Q: The target is a bacterial pyrimidine/purine nucleoside phosphorylase: MSQFTNVAITKEANIYFDGNVTSRSVHFADGTKKTLGIMLPGDYEFNTGAKELMEILSGDLEIQLVGEEWRKISAGESFEVPANSSFKLKIYKITDYCCSFLG

The starting nanobody is: QVQLVETGGGLVQPGGSLRLSCTASGFTLSDYSMNWVRQAPGKGLEWLSGIDGYNGGIYYVDSVKGRFTISRDNAKNTLYLQMNSLQPDDTAVYFCARARPGFRFELPGIDYWGQGTQVTVSS

A model of the two together, with the target as the first chain:
């Protein structure tokens, strides 16, 4: 069971798609940020500013990056999304994730 | 005090361009989702574009895609809207708007508005 220690957490949730995707922002002492969140079953699309690393802690989904085919992502796997791009998701089960913003 | 001040509006001919600026004070602009919203005469508010304060993702309503570009300059704490290929239907008061924490582009989630800048597109 992984843990973050010595972090600040923004109390207000980040809310997407009427609450079907949510997260909390976690702020580290070195100034970096991650989000911990839940995605309910559904189809979603996000645009990116910074490059992202998406780690899937549990769940069942497919992703499609720009110009690529849909691919399956299982619990314990991760994927990166380029900066200034987008990605599409098909979420089949309640999915628990951690997103890191790579500079 | 949180403040948003829009500038750059004015009268322009059809097909012309304008760049709107929104200078923020009292907060760091890049920590919040920021929006451009307009109100045409006798109409309701129309959300146009926003930058997600959490990941920096940029979004547009379909009617302005390809014509309008949102950007920000964090050193100047300023949000921009570059508007190209303007048409008479773009005539409106344009507002810069900040979403409160936890919200992005939902109008009820906006906690601070600028006073607006008039854009008029006419021959």
């Amino acid at each position: 069971m992984s843990q973050f220690t010595n972090v600040a957490i923004t109390k207000e949730a980040n809310i997407y798609f009427d609450g079907n995707v949510t997260s909390r922002s976690v702020h580290f002492a070195d100034g970096t940020k991650k989000t911990l969140g839940i995605m309910l079953p559904g189809d979603y699309e996000f645009n990116t500013g910074a490059k992202e690393l998406m780690e899937i802690l549990s769940g069942d989904l497919e992703i499609q990056l720009v110009g690529e085919e849909w691919r399956k992502i299982s619990a314990g796997e991760s994927f990166e999304v380029p900066a200034n791009s987008s990605f599409k998701l098909k979420i089949y089960k309640i999915t628990d994730y951690c997103c890191s913003f790579l500079g | 005090q949180v403040q948003l001040v829009e500038t750059g509006g004015g009268l322009v001919q059809p097909g012309g361009s304008l760049r709107l600026s929104c200078t923020a004070s009292g907060f760091t602009l890049s920590d919040y989702s920021m929006n451009w919203v307009r109100q045409a005469p006798g109409k309701g508010l129309e959300w146009l574009s926003g930058i997600d304060g959490y990941n920096g993702g940029i979004y547009y309503v379909d009617s302005v895609k390809g014509r309008f570009t949102i950007s920000r300059d964090n050193a100047k704490n300023t949000l921009y809207l570059q508007m190209n290929s303007l048409q008479p239907d773009d005539t409106a008061v344009y507002f810069c708007a900040r979403a409160r924490p936890g919200f992005r582009f939902e109008l009820p989630g906006i906690d601070y508005w600028g006073q607006g800048t008039q854009v008029t597109v006419s021959s």

A: All structures and binding effects here are computed rather than measured.

Q: Numbering sequentially along each chain, does changing the binder's Asn55 to Ile enhance affinity over the start?

A: No, predicted affinity is greatly diminished. In CDR2, Asn55 hydrogen-bonds to the target's Glu52 and Asn47 backbone, pairs backbones with Gly49 and Ala50, and rests against Phe101. The mutant has no reliable placement, plausibly because isoleucine's side chain cannot hydrogen-bond.

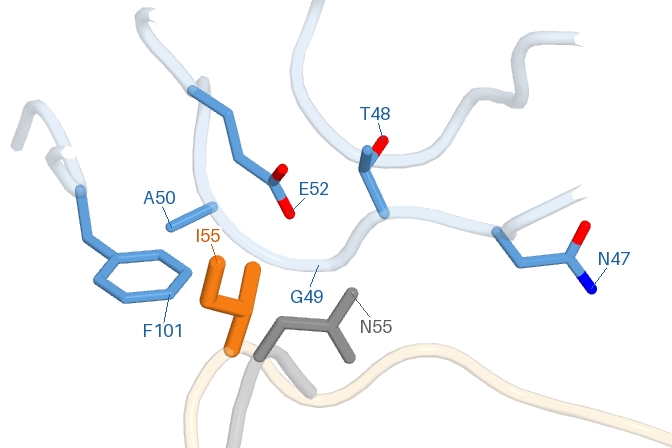
Asn55 (gray) to Ile (orange), overlaid on the earlier pose, with target Asn47, Glu52 and Phe101 in blue. Dashes in these pictures mark polar contacts in a single prediction; the text counts only contacts that most of the models share.

Q: Gain, loss or no change from Gly102 to Phe, in CDR3?

A: A large predicted loss. Gly102 grazes the target's Ala13, Asn14 and Ile15, and with phenylalanine the binding mode becomes uncertain. There may be no room for a ring beside that strand.

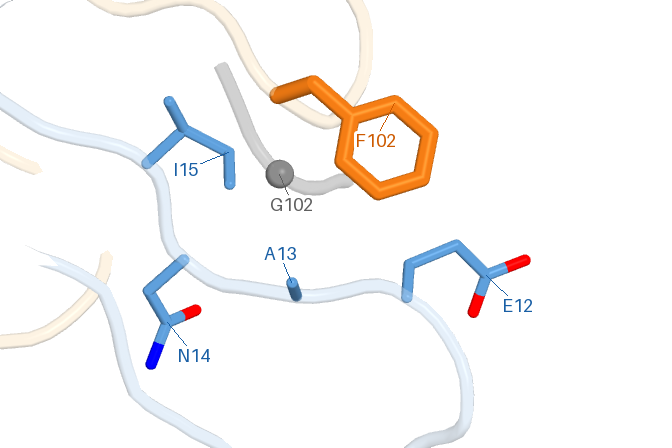
Gly102 to Phe, with target Glu12 through Ile15.

Q: Weaker or stronger: the binder with Tyr59 to Aspin CDR2?

A: Much weaker, as modelled. Tyr59 lies against the target's Asn47 and hydrogen-bonds to its backbone. Aspartate, short and charged, probably does neither job, and no dependable complex emerges.

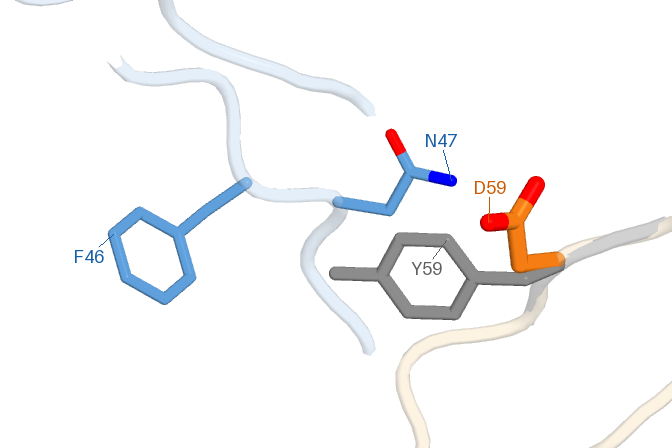
Tyr59 to Asp, overlaid on the earlier pose, with target Phe46 and Asn47.

Q: How does Asp52 to Leu compare with the running best, still the starting design?

A: It falls far short in predicted affinity. Asp52, in CDR2, only brushes the target's Tyr16, yet the mutant cannot be placed reliably. So light a contact does not explain the loss, though a small polar residue may suit this loop.

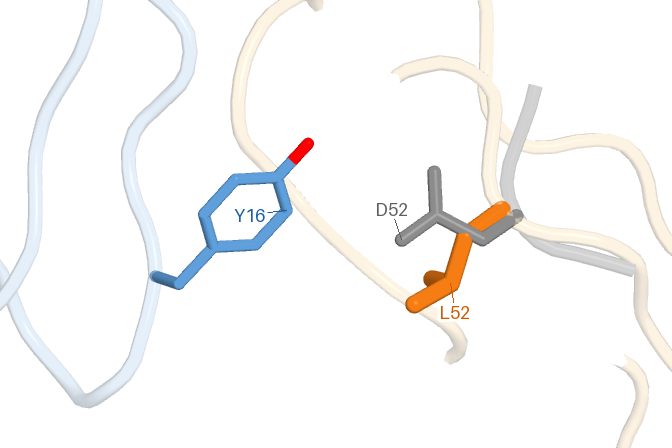
Asp52 to Leu, with target Tyr16.

Q: Suppose Glu106 to Trp is introduced into CDR3. What happens to binding?

A: It is expected to weaken sharply. Glu106 has no lasting contact with the target, and the mutant has no clear pose, so contacts offer no explanation. A bulky indole might disturb the loop's shape.

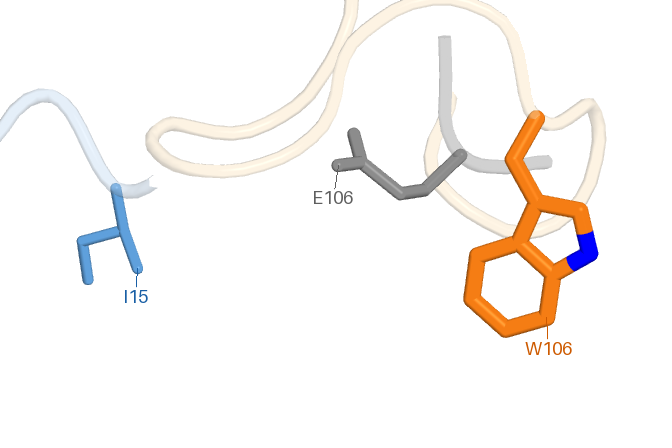
Glu106 to Trp, with target Ile15.

Q: Does binding survive Asp52 to Glu together with Gly56 to Lys intact?

A: No, predicted binding weakens severely. In CDR2, Asp52 lightly touches the target's Tyr16, and Gly56 its Gly49. Both substitutions add length where space may be tight, and the placement becomes uncertain, but neither can be blamed individually.

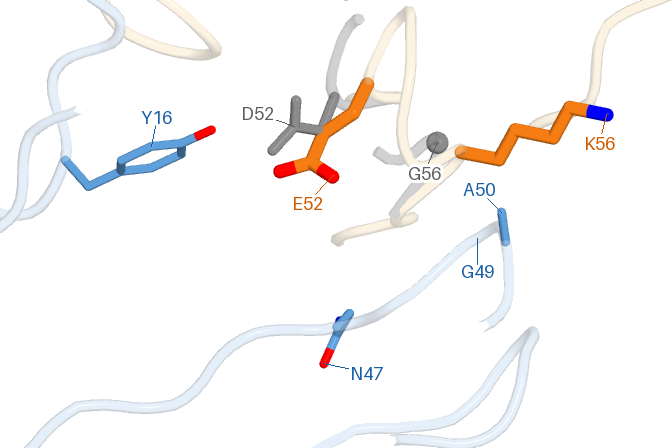
Asp52 to Glu and Gly56 to Lys, overlaid on the earlier pose, with target Tyr16 and Gly49.

Q: Does the Asn55 to Asp mutant show enhanced affinity over the running best?

A: No, computed affinity is much diminished. Asn55's network around the target's Asn47 and Glu52 gives way to an unresolved pose. Aspartate keeps the shape but brings negative charge near Glu52. Like isoleucine, it lacks a side-chain hydrogen-bond donor, which suggests the amide is what matters.

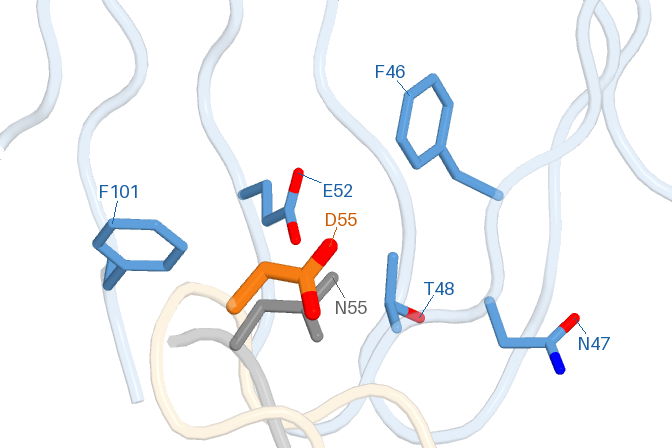
Asn55 to Asp, with target Asn47, Glu52 and Phe101.

Q: Gain, loss or no change from Gly102 to Ile?

A: A predicted loss, though milder than with phenylalanine. Isoleucine settles against the target's Ile15, which glycine only skims. That contact apparently fails to repay the cost of crowding the strand or restricting the loop's backbone.

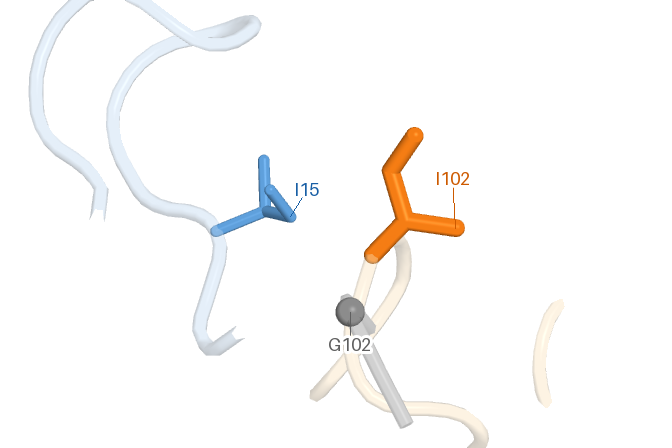
Gly102 to Ile beside target Ile15, with the old binder overlaid on the new pose.

Q: Weaker or stronger with Gly102 to Asp?

A: Far weaker, by prediction. Glycine's light touch on the target's Ala13 through Ile15 is replaced by no trustworthy arrangement. With aromatic, branched and acidic residues all losing, the trouble may be having a side chain here at all.

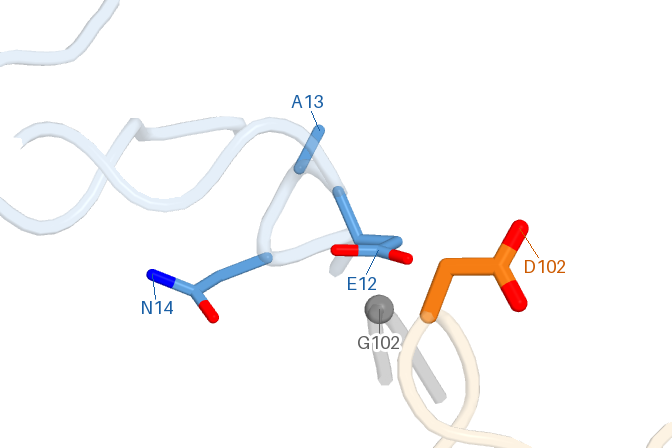
Gly102 to Asp, with target Glu12, Ala13 and Asn14.

Q: How does Ile58 to Thr plus Gly102 to Phe compare with the running best?

A: Its modelled affinity falls far short. Ile58, in CDR2, hydrogen-bonds through its backbone to the target's Asn47, which threonine could also do in principle, but the mutant has no settled pose. Phe102 alone is already very damaging, so threonine's effect is unknown.

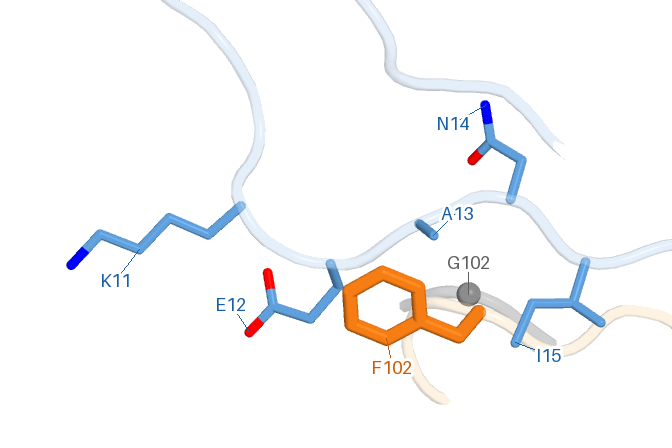
Gly102 to Phe, overlaid on the earlier pose, with target Lys11 through Ile15.

Q: Suppose Phe103 to Arg is introduced into CDR3. What happens?

A: Binding is predicted to improve, and this mutant becomes the running best. Phe103 has no persistent target contact, whereas Arg103 leans on the target's Ile15. Arginine's flexible hydrocarbon stem can cover a nonpolar residue while its charged tip stays in water, which may be the advantage.

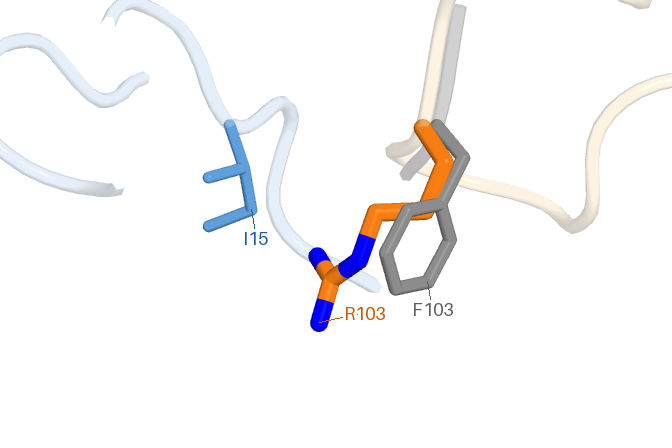
Phe103 to Arg, with target Ile15.

Q: With Arg103 carried forward, does binding survive Gly102 to Tyr intact?

A: No, it weakens greatly in the prediction. In the running best, Gly102 now forms a backbone-to-backbone hydrogen bond with the target's Ile15. Tyrosine leaves the complex ill defined, probably because its ring prevents so close an approach.

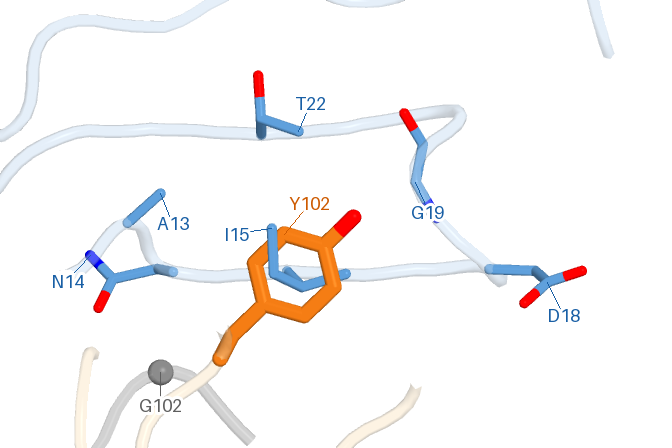
Gly102 to Tyr, overlaid on the earlier pose, with target Ala13, Asn14 and Ile15.

Q: Does Gly57 to Leu enhance affinity over the running best?

A: No, expected affinity is sharply diminished. Gly57, in CDR2, skims the target's Asn47, Thr48 and Gly49, and the mutant finds no convincing fit. Leucine may push the loop away from the segment that the binder's Asn55, Ile58 and Tyr59 hold.

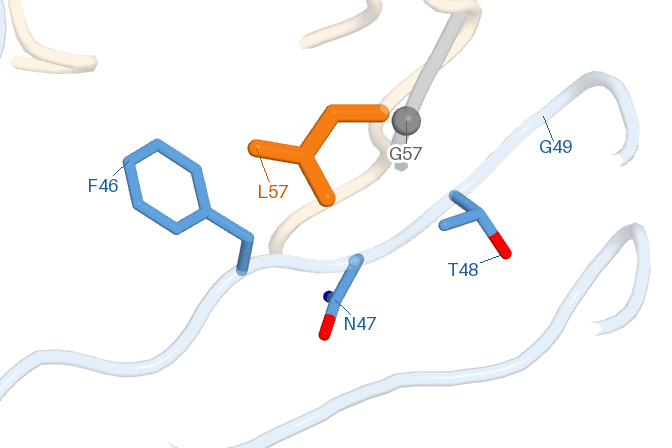
Gly57 to Leu, overlaid on the earlier pose, with target Phe46 through Gly49.

Q: Gain, loss or no change from Tyr54 to Leu combined with Arg104 to Ile?

A: A predicted gain, and both join the running best. In CDR2, Leu54 keeps tyrosine's contact with the target's Asn14 and its backbone hydrogen bond to Lys33, and adds packing against Tyr16 and Thr35. In CDR3, Ile104 gives up arginine's contact with Tyr16.

Elsewhere, the binder's Asp52 now touches and hydrogen-bonds to Tyr16, and its Arg100 replaces Pro101 against the target's Glu12. The smaller leucine may nestle better against these strands, but neither substitution is tested alone.

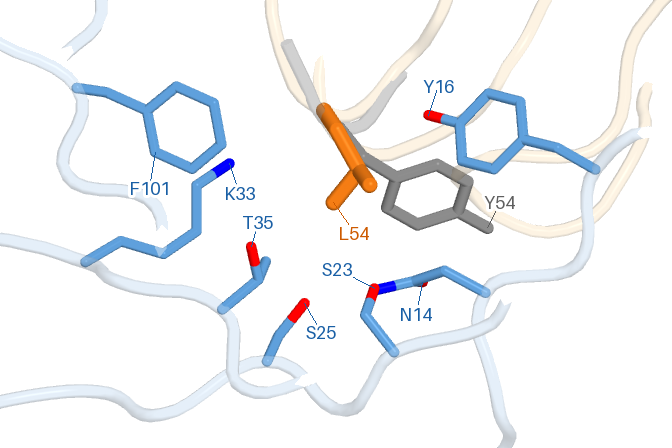
Tyr54 to Leu, with target Asn14, Tyr16, Lys33 and Thr35.

Q: Weaker or stronger: that binder with Ile104 to His?

A: Stronger, as computed, so His104 is kept. Isoleucine has no stable partner on the target, while histidine rests against Tyr16, perhaps because a flat, polar ring suits tyrosine. The binder's Leu54 also gains packing against the target's Lys33, and its Pro101 takes the Glu12 contact back from Arg100.

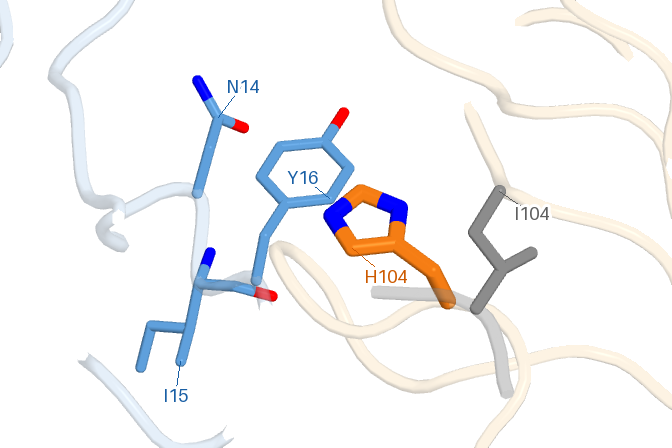
Ile104 to His, with target Asn14, Ile15 and Tyr16.

Q: How does Gly56 to Asn compare with the running best?

A: It falls short in predicted affinity. Asparagine, like glycine, only grazes the target's Gly49, and the binder's Pro101 loses its contact with the target's Glu12. A side chain here may alter the CDR2 turn and shift the binder without adding anything locally.

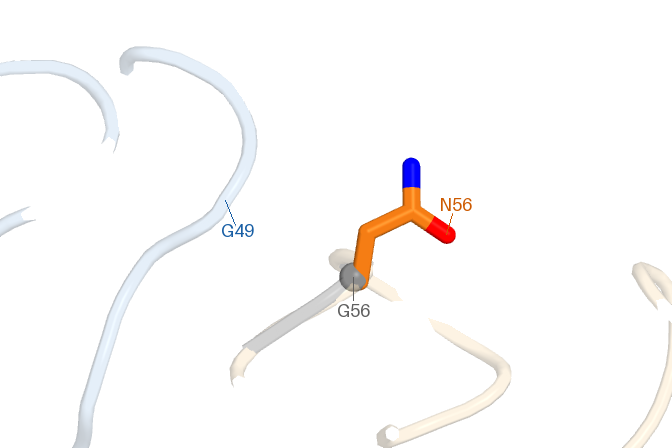
Gly56 to Asn, with target Gly49.

Q: Suppose Asp52 to Gly and Gly102 to Phe are introduced together. What happens to binding?

A: It is predicted to weaken drastically. Asp52 hydrogen-bonds to the target's Tyr16 and Gly102 to its Ile15 backbone, while the mutant has no credible placement. Losing the carboxylate and adding a ring could both hurt, but their shares cannot be separated.

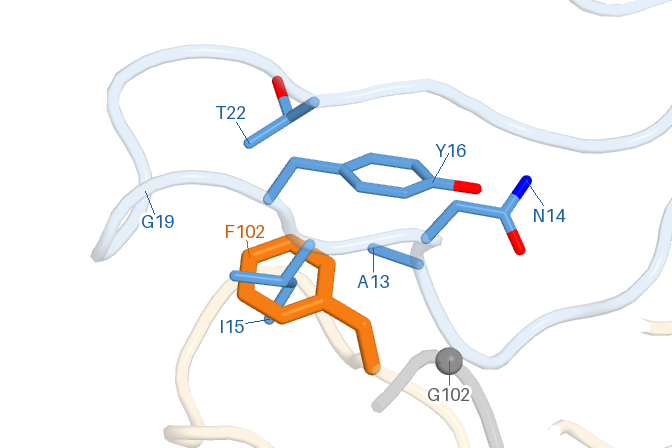
Gly102 to Phe, overlaid on the earlier pose, with target Ala13 through Tyr16.

Q: Which design ranks highest overall?

A: The one carrying Tyr54 to Leu, Phe103 to Arg and Arg104 to His. It has a confidently modelled interface and is predicted to bind far better than the start.

Its sequence is: QVQLVETGGGLVQPGGSLRLSCTASGFTLSDYSMNWVRQAPGKGLEWLSGIDGLNGGIYYVDSVKGRFTISRDNAKNTLYLQMNSLQPDDTAVYFCARARPGRHFELPGIDYWGQGTQVTVSS

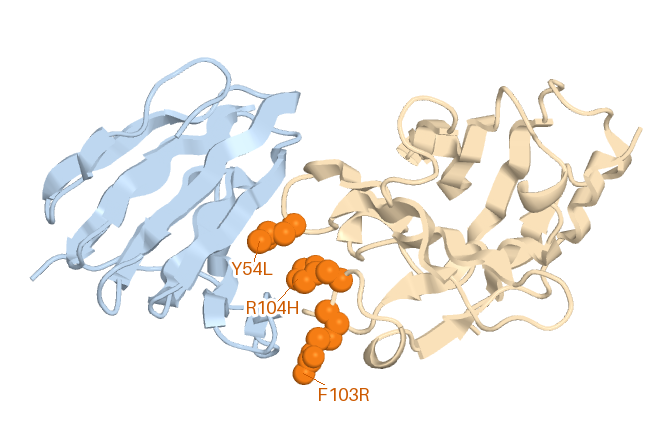
The whole final complex, with the target pale blue, the binder pale orange and the side chains that differ from the start as orange spheres.

Q: What does this target want from a binder?

A: The predictions favor a hold on two stretches. Around the target's Asn47 to Glu52, CDR2 supplies hydrogen bonds through an asparagine amide at 55, the backbone at 58 and a tyrosine at 59. Along the target's Glu12 to Tyr16, CDR3 places Pro101 against Glu12, and both the Gly102 backbone and a long, flexible Arg103 against Ile15. Tyr16 is met by a short hydrogen-bonding Asp52, a flat His104 and a compact, nonpolar Leu54, which also reaches the target's Lys33, Thr35 and Phe101, though leucine's benefit is seen only in a paired substitution.

The predictions disfavor replacing the binder's glycines at 56, 57 and 102, removing the amide at 55, and placing leucine at 52, aspartate at 59 or tryptophan at 106. Where a binder loop runs close to the target, they favor keeping glycine and seeking extra packing from nearby side chains.